Interviewer: The target is the RluA family pseudouridine synthase from Hankyongella ginsenosidimutans.

Target sequence: MRPRESVLFPAPAPALHDIMDLRPYILHCDDALIVLNKPAGLAVHPGPRTRTSLEDGLASLRLGRRSSPTIMHRLDRDTAGCLLLARTADARRWITQAFEARAIAKTYHARVVGPLDPAEGMIDAPLAKISSAGAGWRMLVRADGDPASTRYRTLADGTIELTPETGRTHQLRVHLAHLGAPIVGDPVYGAGDGPLCLYARALRIPRRDGTLLTVEAPPPAHMA

Starting minibinder: MLYDVTVEYWKLDPNKPPGPPDKIEKYIVDIDKETGERENAKLDYFVDENGDKWKVLIVKEEQ

All structures and binding effects here are computed predictions, untested by experiment.

What does the binder edit E34P do?

Designer: It ranks lower, so the starting design remains the parent. Neither glutamate nor proline at this loop position holds a target contact, but the pose shifts and binder Y27 settles against target E5. Proline may act indirectly by restricting the loop's backbone.

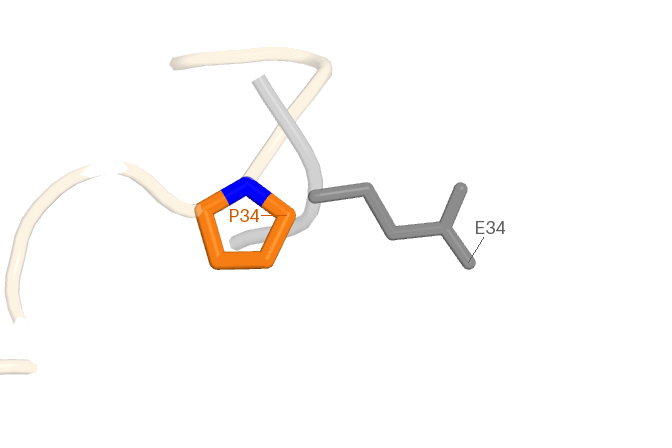
Binder edit E34P, with the old side chain gray and the new one orange; target residues, blue in close-ups, are too distant to appear. Each close-up shows one of several predicted models, with close polar atoms joined by dashes; the description keeps to bonds found in a majority of the models.

Interviewer: How about E8K/P18L/D32I/L57Q?

Designer: That mutant is predicted to bind far more weakly, with no reliable placement on the target. In the parent, binder E8 forms a salt bridge with target R23, binder P18 rests on target Y25, and binder L57 lies against target R23, I26 and L63. Reversing the charge and making the leucine polar could both hurt, though their effects cannot be separated.

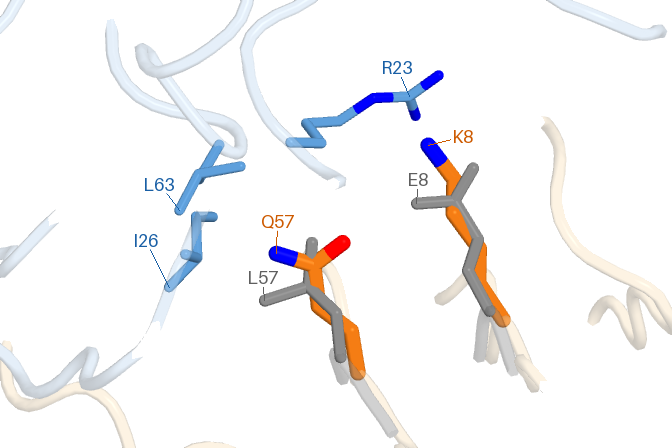
Binder edits L57Q/E8K overlaid on the parent's pose, beside target R23, I26 and L63.

Interviewer: And I31Y/N40W/Y45I?

Designer: It underperforms badly in silico, and its binding mode is uncertain. The parent's loop residue N40 hydrogen-bonds to target D31, R65, R87 and the L63 backbone, while binder Y45 bonds to the backbone of target L27. Bulky tryptophan probably cannot reproduce asparagine's network, and isoleucine lacks tyrosine's hydroxyl.

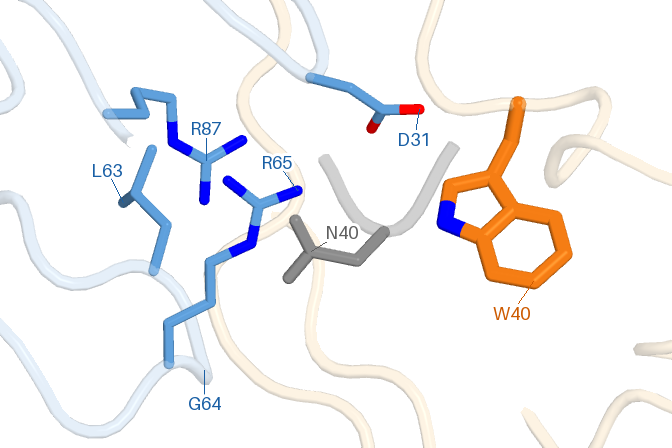
Binder edit N40W on the parent's pose, among target D31, L63, R65 and R87.

Interviewer: What happens with I24V alone?

Designer: It ranks about the same, and the parent stays. Neither residue at this second-strand position keeps a target contact, which may be why losing one carbon matters little.

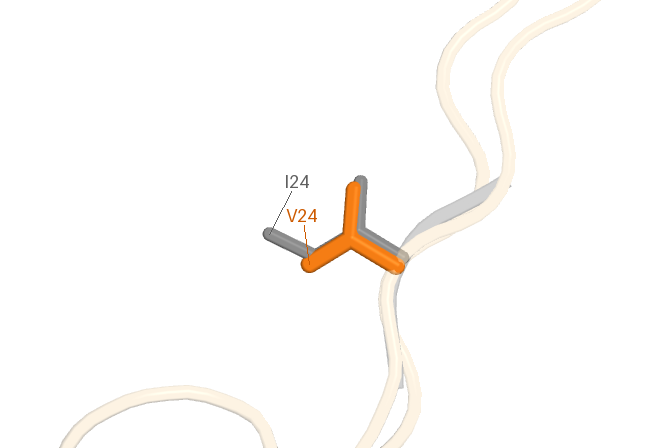
Binder edit I24V, with no target residue near enough to draw.

Interviewer: What about Y27D, on the same strand?

Designer: It is a much poorer predicted binder, without a dependable pose. Binder Y27 only grazes target V7, so contacts hardly explain the drop. Aspartate is a poor strand former and may unsettle the binder's sheet where an aromatic ring supports it.

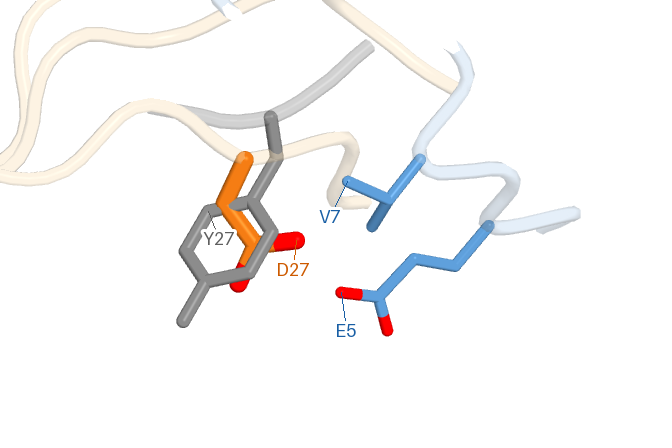
Binder edit Y27D on the parent's pose, near target E5 and V7.

Interviewer: How does V7I/E8D/K60L fare?

Designer: It is computed to be favorable and becomes the parent. Binder D8, on the first strand, keeps the salt bridge to target R23 with a shorter side chain. Binder position 7 still has no lasting contact, and binder L60 now just brushes target G64. Better sheet packing is possible, but no edit can be credited individually.

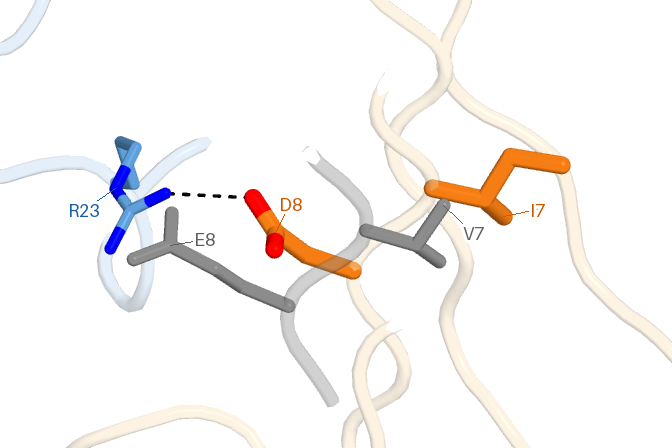
Binder edits E8D/V7I, with target R23.

Interviewer: What comes of P21A/V29A/I31H?

Designer: The mutant ranks far lower and cannot be placed with confidence. On this parent's second strand, V29 lies against target M1 and P3, and binder I31 against target M1. A smaller alanine and a more polar histidine could weaken that packing or the binder's own fold.

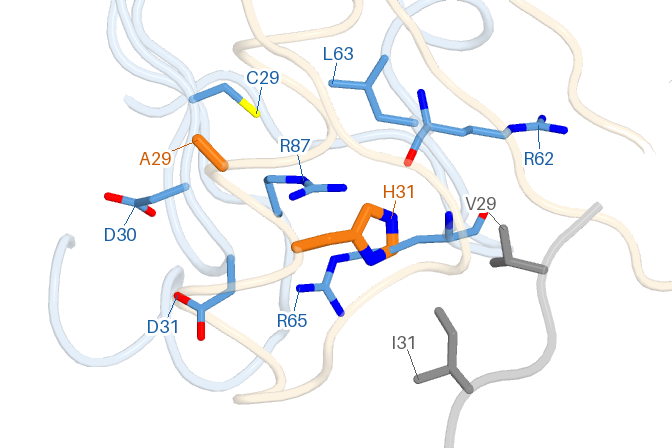
Binder edits V29A/I31H on the parent's pose, with target residues including C29, D31, L63 and R65.

Interviewer: And I24V/Y27F/D30E/D44Y?

Designer: This one outperforms the parent in silico, and all four edits carry forward. The pose shifts: binder position 27 leaves target S6, and binder position 30 gives up its backbone bond to target R2 and its salt bridges to target R2 and R4. Meanwhile, binder L43 gains a backbone-to-backbone hydrogen bond with target C29, which binder L57 now also touches. None of the new residues holds a target contact, so the benefit may come from better pairing of the binder's third strand with the target's strand.

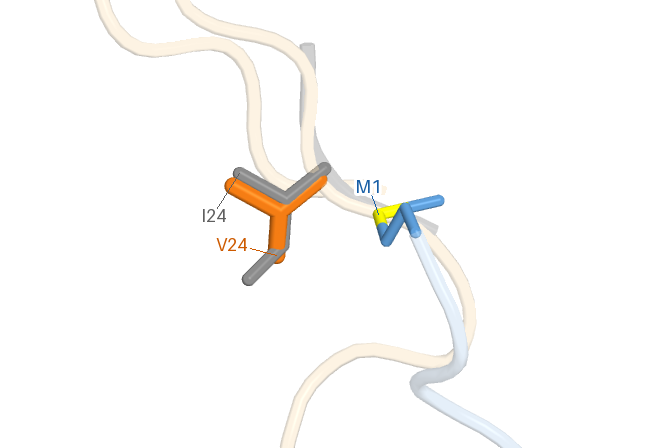
Binder edit I24V near target M1, with the previous binder overlaid on the new pose.

Interviewer: Where does P21G/V24I/Y45F/L57A land?

Designer: It ranks far below the parent, with no trustworthy pose. Phenylalanine lacks the hydroxyl that binder Y45 offers the backbone of target L27. Alanine would leave a gap where binder L57 meets target R23, I26, C29 and L63. Either loss could contribute.

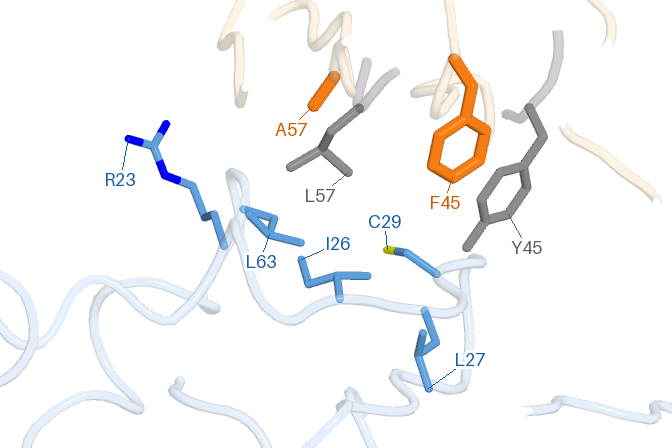
Binder edits Y45F/L57A on the parent's pose, facing target R23, I26, L27, C29 and L63.

Interviewer: What is the result for P18M/V24F/K55Y/L57T?

Designer: It is computed to be strongly unfavorable, and its placement is unresolved. Binder K55, on the fourth strand, hydrogen-bonds to the backbone of target P24 and I26. Lysine's ammonium group can serve several carbonyls, which tyrosine is unlikely to match. Threonine also offers less nonpolar surface than binder L57.

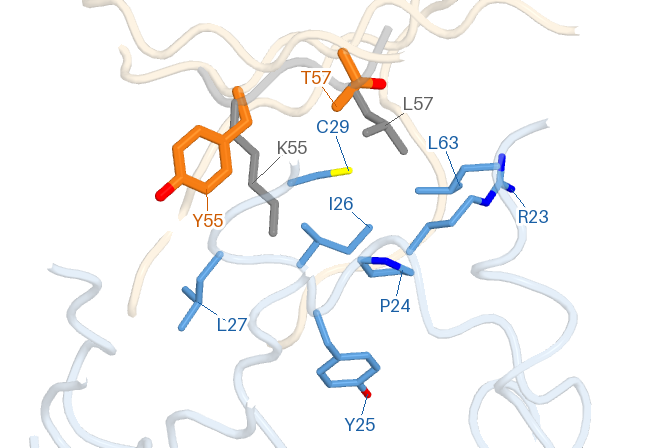
Binder edits K55Y/L57T on the parent's pose, alongside target R23 through L27, C29 and L63.

Interviewer: What does T35L do?

Designer: It is predicted to bind more tightly and becomes the parent. Neither threonine nor leucine here keeps a target contact, but two loop neighbors gain hydrogen bonds through their backbones: binder E37 to target R65, and binder E39 to target D31. The leucine plausibly favors a loop shape that presents those groups.

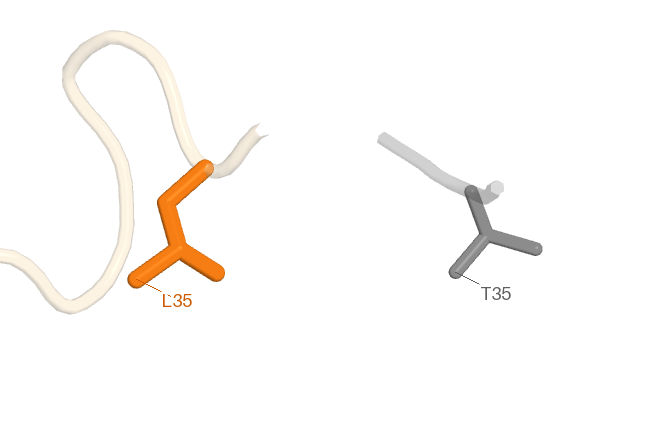
Binder edit T35L, with the previous binder overlaid on the new pose and no target residue nearby.

Interviewer: How about D8A/A41L/L43V/L60F?

Designer: It is a far poorer predicted binder, and no convincing complex emerges. Binder position 8 loses the charge that pairs with target R23. Binder L43 spans target I26 through C29, a reach valine may lack, and enlarging binder A41 could crowd target L63.

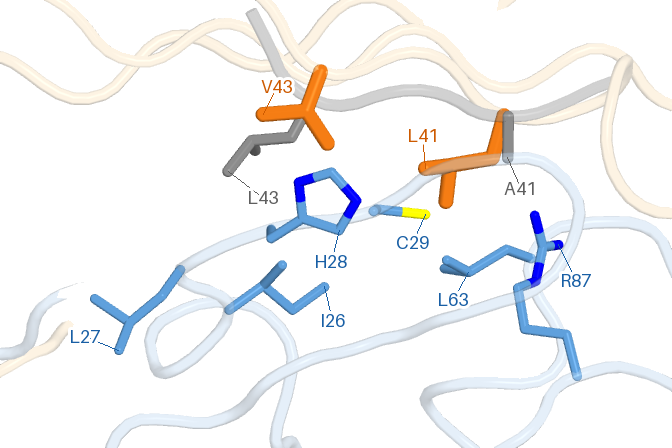
Binder edits L43V/A41L on the parent's pose, with target I26 through C29, L63 and R87.

Interviewer: And W10F/E37Q/A41L?

Designer: It underperforms by a wide margin in silico. Binder F10 still rests on target R23 and P24, as tryptophan does, and binder L41 reaches target C29 and D30 as well as L63. But the pose shifts. Despite new contacts from binder P18 to target P24 and from binder K55 to the backbone of target R23, the loop loses hydrogen bonds: binder position 37 to target R65, binder E39 to target D31, and binder N40 to target L63 and R65. The larger leucine may pry that loop away, although this mutant does not isolate it.

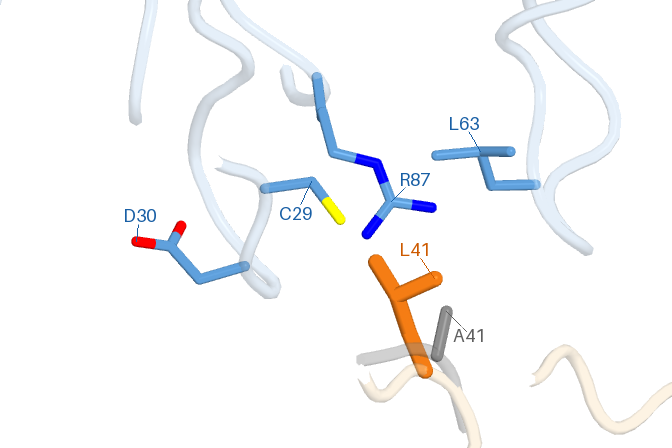
Binder edit A41L near target C29, D30, L63 and R87, with the parent overlaid on the new pose.

Interviewer: How does R38N/A41S/K55Y compare?

Designer: Much weaker binding is predicted, with the pose left in doubt. Serine would put a polar group where binder A41 meets nonpolar target L63, and tyrosine again replaces the lysine that bonds to the target's backbone. Binder R38 only skims target D31, so it is a less obvious cause.

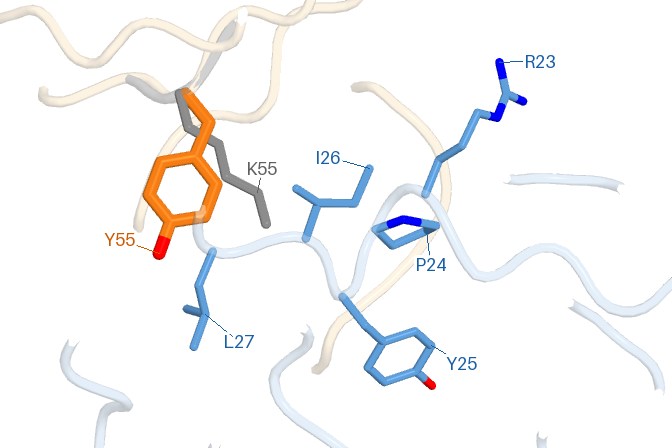
Binder edit K55Y on the parent's pose, beside target R23 through L27.

Interviewer: What about D8R/E39N/N40Q/A41R?

Designer: It ranks far lower, without a credible pose. Binder R8 would face the like charge of target R23, and binder R41 would bring bulk and charge against target L63. Glutamine keeps the amide of binder N40, but its extra length may misalign the bonds to target R65 and R87.

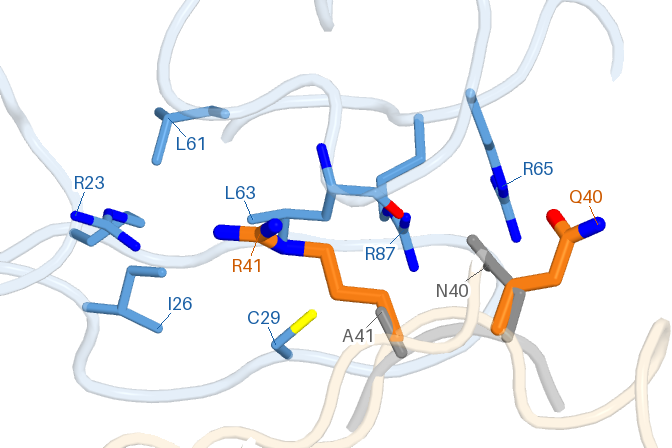
Binder edits N40Q/A41R on the parent's pose, with target residues including C29, L63, R65 and R87.

Interviewer: Which design is best overall?

Designer: The one carrying V7I/E8D/I24V/Y27F/D30E/T35L/D44Y/K60L. It ranks far higher than the start, and its interface is confidently predicted.

Final sequence: MLYDVTIDYWKLDPNKPPGPPDKVEKFIVEIDKELGERENAKLYYFVDENGDKWKVLIVLEEQ

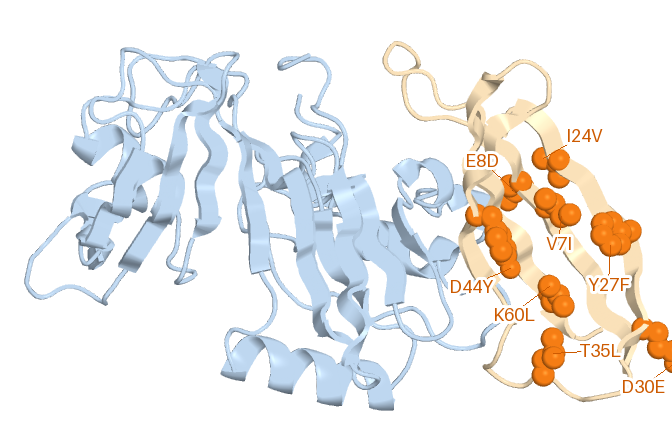
The final complex, with the target pale blue, the binder pale orange and side chains that differ from the start as orange spheres.

Interviewer: What does this target want from a binder?

Designer: The predictions favor nonpolar packing over target I26 through C29 and L63. The binder supplies leucines at 43 and 57, valine at 59 and a small alanine at 41, with its L43 backbone pairing to target C29. Alongside, the rings of binder W10 and P18 cover target R23 through Y25, and binder E61 rests on target G64.

They also favor well-placed polar groups: an acid at binder position 8 for target R23, and binder K55 and Y45 as donors to the target's backbone. In the binder's loop, N40 and the backbones of E37 and E39 engage target D31, L63, R65 and R87.

The predicted gains keep this central chemistry and mostly alter residues outside the interface. The edits to avoid in the binder appear to be removing the acid at 8, enlarging 40, making 41 bulky or polar, shrinking 43 or 57, making 57 polar, and replacing Y45 or K55, though all those warnings come from combined edits. Single edits argue against aspartate at binder position 27 and proline at 34, suggesting that the supporting strands and loops matter too.